Designing a minibinder against a Chryseobacterium TonB protein

The binder covers a surface of Chryseobacterium TonB made of a helical face and its neighbouring loops, where aromatic side chains lie among charged and polar ones. The binder, 64 residues long, meets it mainly with its second and third strands and its helix. Every structure and binding outcome here is computed rather than measured.

Target sequence: MKKVLASAFIFAFIFSSAQVSEFQRADSRYERKKTALYNKYPKPNDLRTKKEWLLTEDKITAYKTALEKASLEDQKMIAADPPVKTKVSKEAEYDKGKAGFQKLLYEAVDLDFLNFSSDSYKATISFVVDSKGNALNPKVKGNNEDVNAFIEAAFYRIKDKGKWKPAEDKGKPVSSNVSVPLTLNFKK

Starting binder: DNSFEARIEQLAPDRFRVTARLQWRARNGRLRPLPFVKTVRTRAAAERFVARVRHQYELIVEAQ

Co-folded model of the target and the binder:
């Protein structure tokens, strides 16, 4: 009945920015290799666990490499805009509010592949909202650099899901720094 | 370079917090810290969790 329209709609969901495509490639490679590993070793054992951990490390490395490239691209955009203002008359605002941004970010973080679990994770994400409303160059401060990388990747995944209104100074849009605290609560 | 530290702290009669920090030298030469925190209801559960994490750490080190 509406299958052709559903197929076109699903196909539109796979369009992503060039920055997100590197994360998707890393995910696909990891899942392919993990499936092959579990087919070869269908019952749990220490050798499978060691090999799976090496796949996890490869995925983490691929993410960090893609994030370094994305950061360099974002830094060029920041440099092309007027300098970041530290004092503004009106702060930058997310169209879904701070809580909406936190919710979208939390939902986009994927940490299921890590075997070590914490009950929660506290961090702060900081980024620039430029005078055009682009959210750029996220950095996460927290005590686990691997989790921080996956939060930064989630930032890029949600980049097109909402809009930032730039900060204002004397009625003019300006670039500004934004910092948002995060608490991620993990299942289990 | 390689280290495993874990601590169990009783917060209440039925609440125990496990804090651990794993550190290992990865294949690329970088020193990788991995801290985590877990809360469980009994000391026995906390000790079992520490044992599982220690075994995982040993496998990570062996895999390098």
């Amino acid at each position: 009945m509406k299958k052709v329209l559903a197929s076109a709609f699903i196909f539109a969901f796979i369009f992503s920015s060039a920055q997100v495509s590197e994360f998707q490639r890393a995910d696909s490679r990891y899942e392919r290799k993990k499936t092959a590993l579990y087919n070869k070793y269908p019952k749990p054992n220490d050798l499978r666990t060691k090999k799976e951990w090496l796949l996890t490390e490869d995925k983490i490395t691929a993410y960090k490499t893609a994030l370094e490239k994305a950061s360099l691209e974002d830094q060029k955009m920041i440099a092309a805009d007027p300098p970041v203002k530290t004092k503004v008359s009106k702060e930058a605002e997310y169209d879904k509010g701070k809580a909406g941004f936190q919710k979208l970010l939390y939902e986009a973080v994927d940490l299921d592949f890590l075997n070590f679990s914490s009950d929660s994770y506290k961090a702060t994400i900081s980024f620039v909202v430029d005078s055009k409303g682009n959210a750029l160059n996220p950095k996460v401060k927290g005590n686990n650099e691997d989790v921080n990388a996956f939060i930064e990747a989630a930032f890029y995944r949600i980049k097109d899901k909402g809009k930032w209104k730039p900060a204002e100074d004397k009625g003019k849009p300006v670039s500004s720094n934004v910092s948002v605290p995060l608490t991620l609560n993990f299942k289990k | 370079d390689n280290s495993f530290e874990a601590r169990i702290e009783q917060l209440a009669p039925d609440r125990f917090r496990v804090t651990a920090r794993l550190q290992w030298r990865a294949r690329n030469g970088r020193l990788r810290p991995l801290p985590f925190v877990k809360t469980v209801r009994t000391r026995a559960a906390a000790e079992r969790f520490v044992a599982r994490v220690r075994h995982q750490y040993e496998l990570i080190v062996e895999a390098q």

Each step mutates the best design so far, initially the starting binder. Mutations always refer to binder residues.

1. W24, on the binder's second strand, rests against target W53 and hydrogen-bonds to target E57. Which way does binding move with W24K? Prediction: Sharply downward. The variant cannot be placed reliably on the target and is set aside. Lysine could in principle pair with E57, but it probably cannot replace the broad ring that lies against W53.

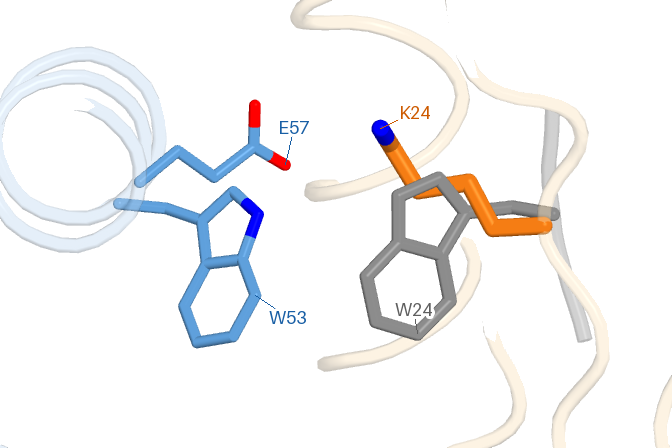
W24K beside target W53 and E57, overlaid on the earlier pose, with the old side chain gray, the new one orange and target residues blue. Each close-up shows one of several predicted models, with close polar atoms joined by dashes; a bond that most other predictions lack is treated as absent in the text.

2. Binder I60, in the helix, touches target W53, while Q64, at the binder's end, hydrogen-bonds to target E57. What effect does I60N/Q64K have on affinity? Prediction: Affinity decreases greatly. No dependable complex emerges, and the pair is dropped. A polar asparagine may suit the aromatic neighbour poorly, though either mutation could be responsible.

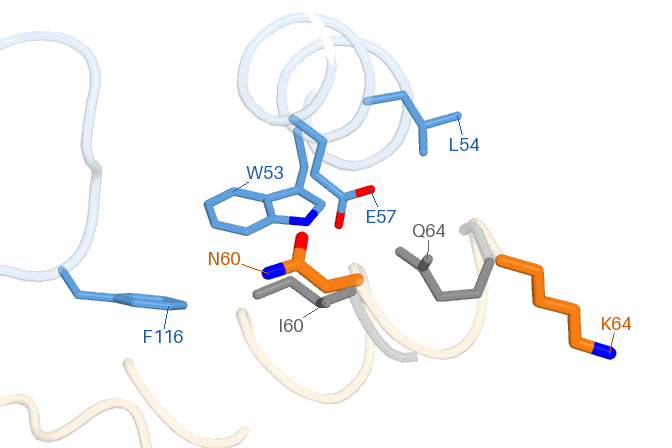
I60N/Q64K overlaid on the earlier pose, near target W53, L54, E57 and F116.

3. T39, on the binder's third strand, hydrogen-bonds to target D119 through both backbone and side chain. Is T39N a good or bad idea for binding? Prediction: Neither, really; binding holds steady. The backbone bond survives, the side-chain bond goes, and binder F49 now touches target S117. The threonine hydroxyl seems dispensable, but with no gain, T39 stays.

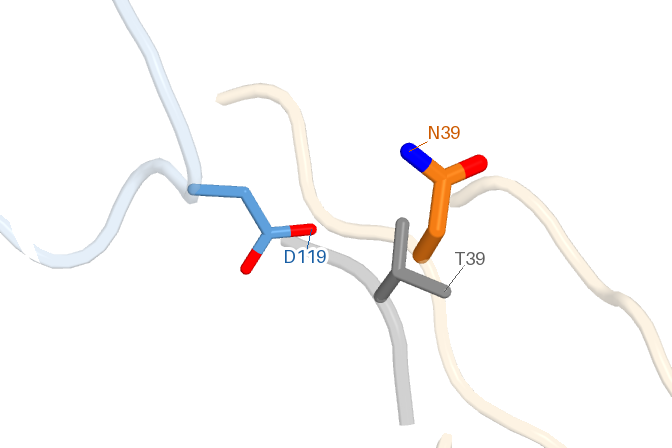
T39N next to target D119.

4. Beside T39 on that strand, binder K38 forms a salt bridge with the same target residue, D119. Does K38Y/T39H leave affinity intact? Prediction: No, affinity drops steeply. The binder's position becomes uncertain, and neither mutation is kept. Removing the positive charge while crowding two rings beside the target loop may disrupt the fit.

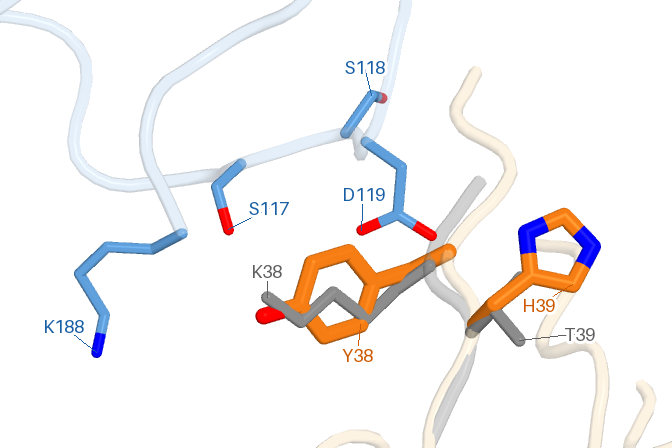
K38Y/T39H overlaid on the earlier pose, with target S117, S118, D119 and K188.

5. The binder's terminal Q64 offers its amide to target E57. Is Q64L positive, negative or null for affinity? Prediction: Negative, most likely. The model gives no trustworthy arrangement, and Q64 remains. Leucine's side chain cannot hydrogen-bond to a carboxylate, which plausibly accounts for the loss.

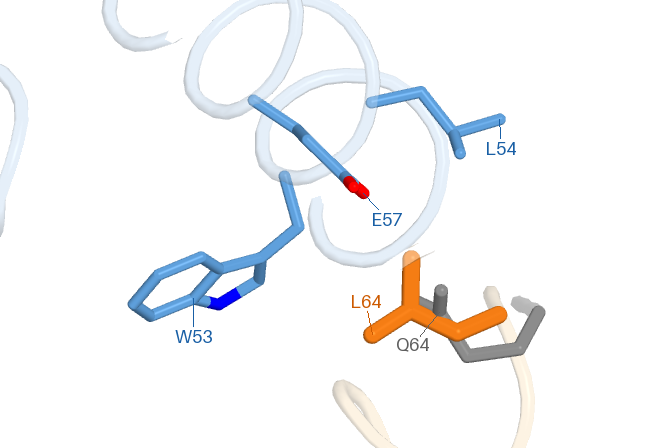
Q64L near target W53, L54 and E57.

6. Binder I60 presents a branched hydrocarbon from the helix to target W53. In which direction does I60M move binding? Prediction: Downward. The new contacts cannot be read with confidence, and isoleucine is retained. Methionine is also hydrophobic but longer and more flexible, suggesting that shape matters here as well as greasiness.

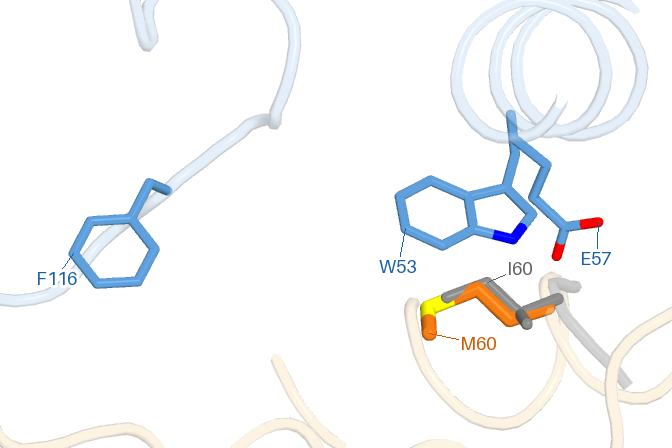
I60M with target W53, E57 and F116.

7. L59, in the binder's helix, nestles against target D46, T49 and K50. How does L59A affect affinity? Prediction: Affinity decreases by a wide margin. The variant finds no convincing placement and is discarded. Even polar residues offer carbon surfaces for packing, and alanine is probably too short to reach them.

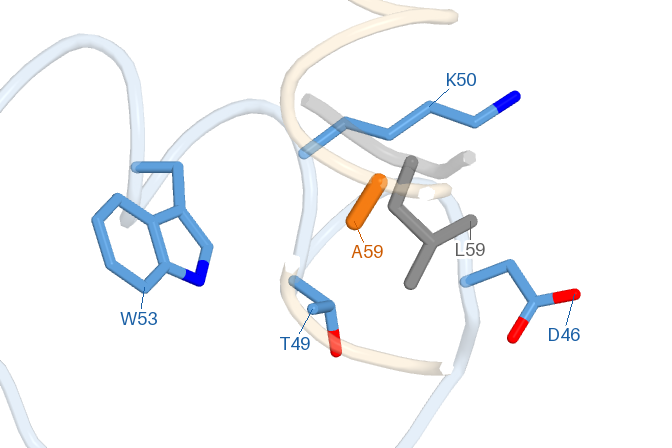
L59A facing target D46, T49, K50 and W53.

8. Binder L34, on the third strand, contacts target F116, and binder H55, in the helix, hydrogen-bonds to target D46. Is L34R/H55N a good or bad idea for binding? Prediction: A bad idea; binding drops sharply. The complex is poorly defined, and both mutations are left behind. Arginine may bring charge into an oily patch, or asparagine may fall short of D46; this step cannot separate the two.

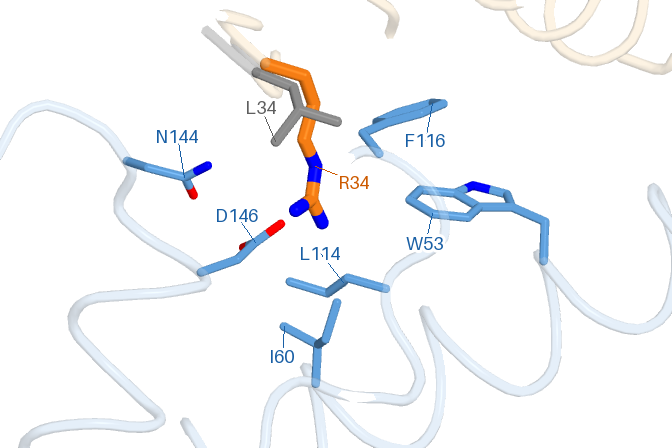
L34R overlaid on the earlier pose, among target W53, I60, L114, F116, N144 and D146.

9. Binder L34 lies against target F116, and binder L59 against target D46, T49 and K50. Does affinity survive L34Y/L59Y unchanged? Prediction: No, it falls a long way. With no reliable binding mode for the variant, both leucines stay. A rigid ring with a polar tip may fit badly at either site, so neither position can be blamed individually.

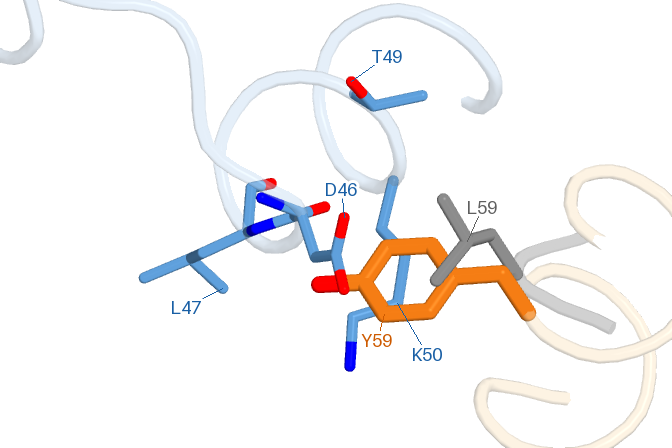
L59Y overlaid on the earlier pose, beside target D46, L47, T49 and K50.

10. P33, on the binder's third strand, only grazes target E145. Does P33I rate as positive, negative or null for affinity? Prediction: Positive, most likely. I33 makes no consistent contact with the target, so contacts do not explain the gain. Isoleucine generally suits a strand better than proline and may steady the neighbouring interface residues. This variant becomes the best design so far.

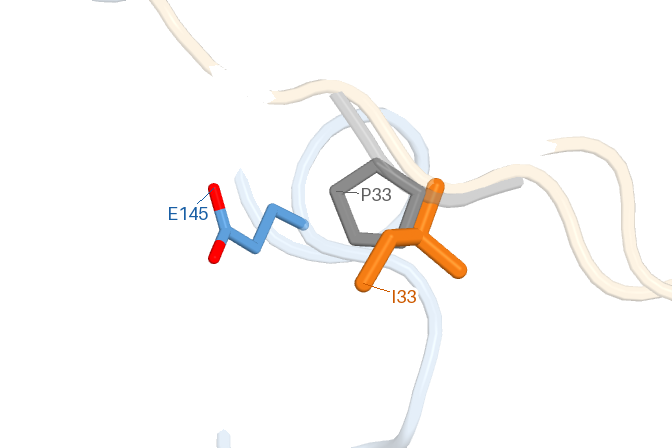
P33I near target E145.

11. In the best design so far, helix residue F49 leans on target S117, and helix residue E62 forms a salt bridge with target K50. Where does binding go with F49G/E62Y? Prediction: Far downward. The model cannot settle on a complex, and the pair is rejected. Glycine removes packing and tends to loosen helices, while tyrosine gives up the charge pair; either could contribute.

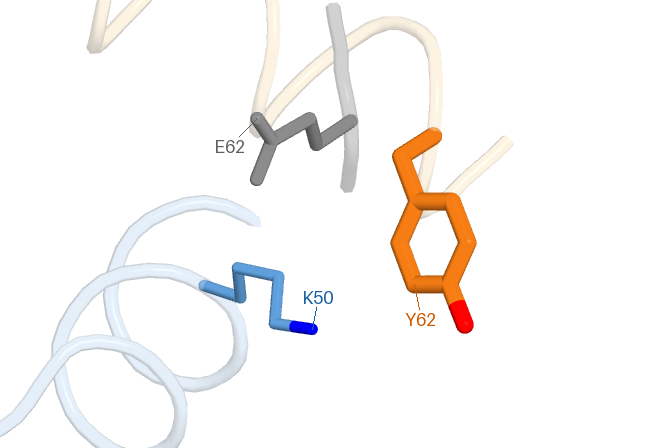
E62Y beside target K50.

12. On the binder's third strand, K38 pairs its charge with target D119. What does K38A do to affinity? Prediction: Affinity decreases. A38 has no lasting target contact, and binder P35 loses its packing against target N143. Binder R32 gains a hydrogen bond to target T61 and binder E62 presses against target K50, but these apparently do not make up for the missing interactions. K38 is retained.

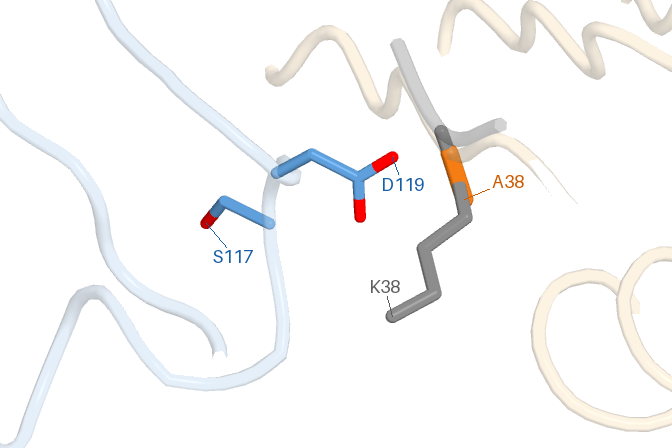
K38A with target S117 and D119.

13. In the best design so far, third-strand L34 only brushes target W53, N144 and D146. Is L34W a good or bad idea for binding? Prediction: A good idea; affinity rises greatly. W34 packs against target W53, L114, F116, N144 and D146, and hydrogen-bonds to D146. Elsewhere, binder N28 gains a hydrogen bond to target T61 and binder R32 packs against D146, although binder P35 slips off N144 and binder R30 sits near the like-charged target K64. Tryptophan seems to fill a hollow that leucine leaves partly empty, with a ring NH suited to its acidic rim. L34W is carried forward with P33I.

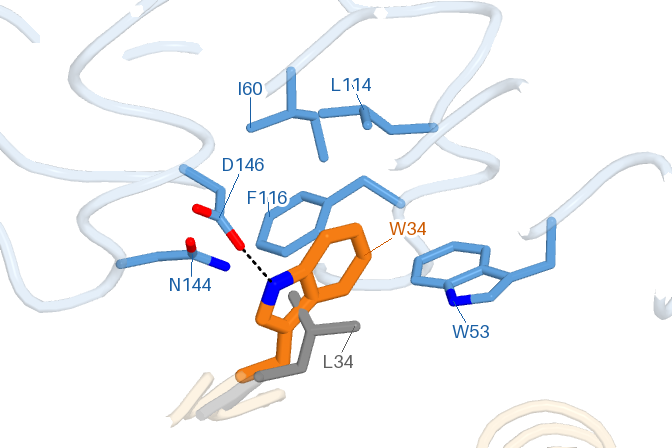
L34W among target W53, I60, L114, F116, N144 and D146.

14. Next door on the strand, binder I33 now makes glancing contact with target N143 and N144. Does I33V leave affinity intact? Prediction: Yes, affinity is essentially intact. Valine skims the same residues. Both side chains branch close to the backbone and favor strands, consistent with a mainly structural role for this position. I33 stays.

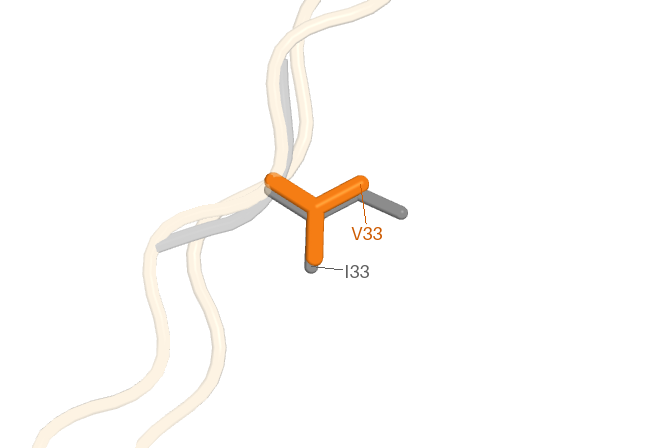
I33V, with no target residue close enough to be drawn.

15. Binder A63, at the end of the helix, tucks against target K50 and L54, and binder Q64 hydrogen-bonds to target E57. Is A63W/Q64H positive, negative or null for affinity? Prediction: Strongly negative, most likely. Neither new residue keeps a steady hold on the target, and neither is adopted. Tryptophan may be too large for alanine's space, though losing the glutamine may also matter, as step 5 suggests.

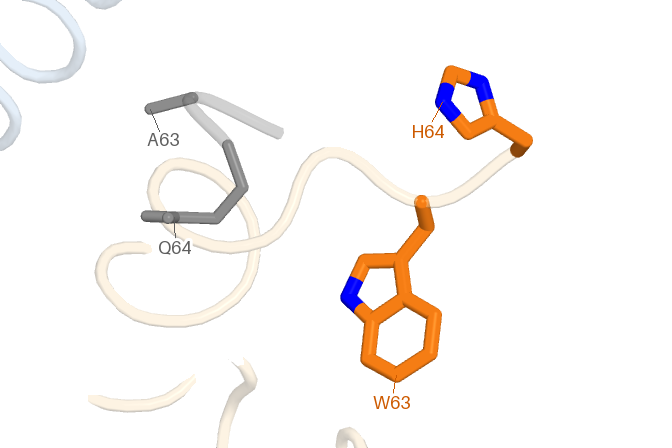
A63W/Q64H, with the old binder laid onto the new pose and no target residue close enough to be drawn.

16. On the binder's third strand, R30 sits near the like-charged target K64, while the backbone of V37 hydrogen-bonds to target S118 and D119. Which way does R30E/V37H move binding? Prediction: Upward. E30 packs against K64 and forms a salt bridge with it, despite lying near the acidic target D146. H37 preserves the backbone bonds, lies against target D119 and S120, and hydrogen-bonds to the S120 backbone. Binder F36 loses its contact with target S117. Both the charge reversal and the added histidine contacts plausibly help, but neither is tested alone. The pair joins the best design so far.

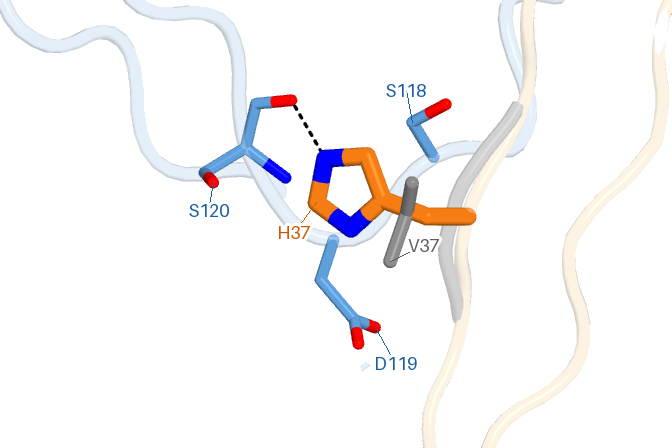
V37H alongside target S118, D119 and S120.

17. On the same strand, binder R32 packs and forms a salt bridge with target D146, close to the positive target K64, and binder H37 engages target S118 through S120. What is the effect of R32E/H37D on affinity? Prediction: Affinity decreases severely. No credible placement remains, and the mutations are dropped. The new carboxylates would lie near target D146 and D119, where repulsion may outweigh any attraction to K64.

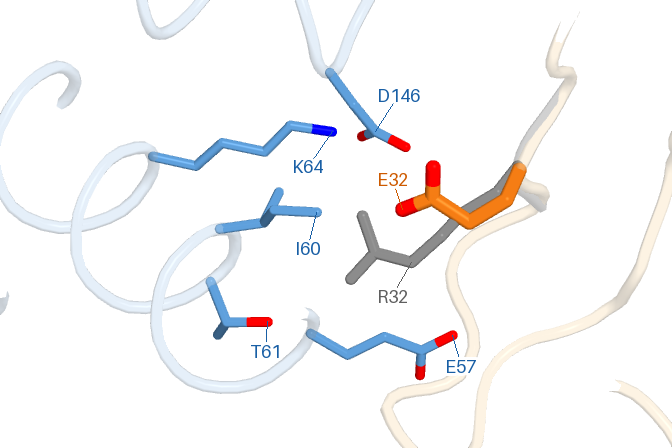
R32E overlaid on the earlier pose, with target E57, I60, T61, K64 and D146.

18. Binder K38, on the third strand, now both rests on target D119 and forms a salt bridge with it. Is K38H a good or bad idea for binding? Prediction: Neither; binding stays about level. H38 hydrogen-bonds to D119. Binder L22 and Q56 gain contact with target F116, and binder F36 with target S118, while binder H37 and F49 lose their packing against target S120 and S117, respectively. Given the drop with alanine, a polar link to D119 may be what counts. K38 stays.

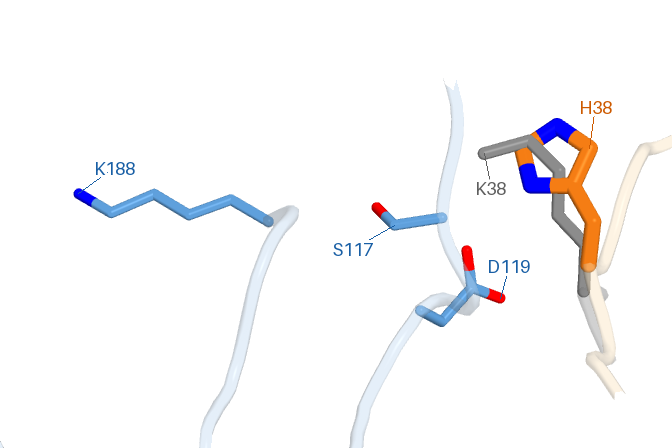
K38H near target S117, D119 and K188.

The best design overall comes from step 16 and carries R30E/P33I/L34W/V37H. It is predicted to bind far better than the starting binder, with a confidently modelled interface.

Final binder: DNSFEARIEQLAPDRFRVTARLQWRARNGELRIWPFHKTVRTRAAAERFVARVRHQYELIVEAQ

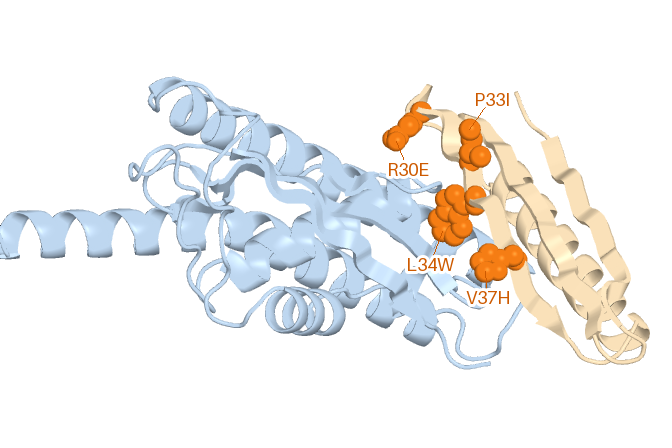
The whole final complex, with the target pale blue, the binder pale orange and the side chains that differ from the start as orange spheres.

What does this target want from a binder? The predictions favor well-fitted hydrophobic cover around target W53 and F116. On the binder, that means tryptophan at 24 and 34, each combining broad packing with a hydrogen bond to an acidic target residue, and isoleucine over methionine at 60. Along the target's helical face, they favor binder L59 for its reach and binder Q64 for its bond to target E57. A small residue at binder position 63 also looks prudent, though that evidence comes from a paired mutation.

Along the binder's third strand, the predictions favor isoleucine or valine at 33, and lysine or histidine at 38 to engage target D119. Glutamate at 30, facing target K64, and histidine at 37, against target D119 and S120, are favored as a pair. Position 39 accepts threonine or asparagine, both keeping the backbone bond.

The predictions argue against trimming binder positions 38 or 59 to alanine, putting lysine at 24, or putting leucine at 64. Less certainly, because the mutations come in pairs, they discourage acids at 32 and 37, near target D146 and D119, and giving up both F49 and E62 in the binder's helix.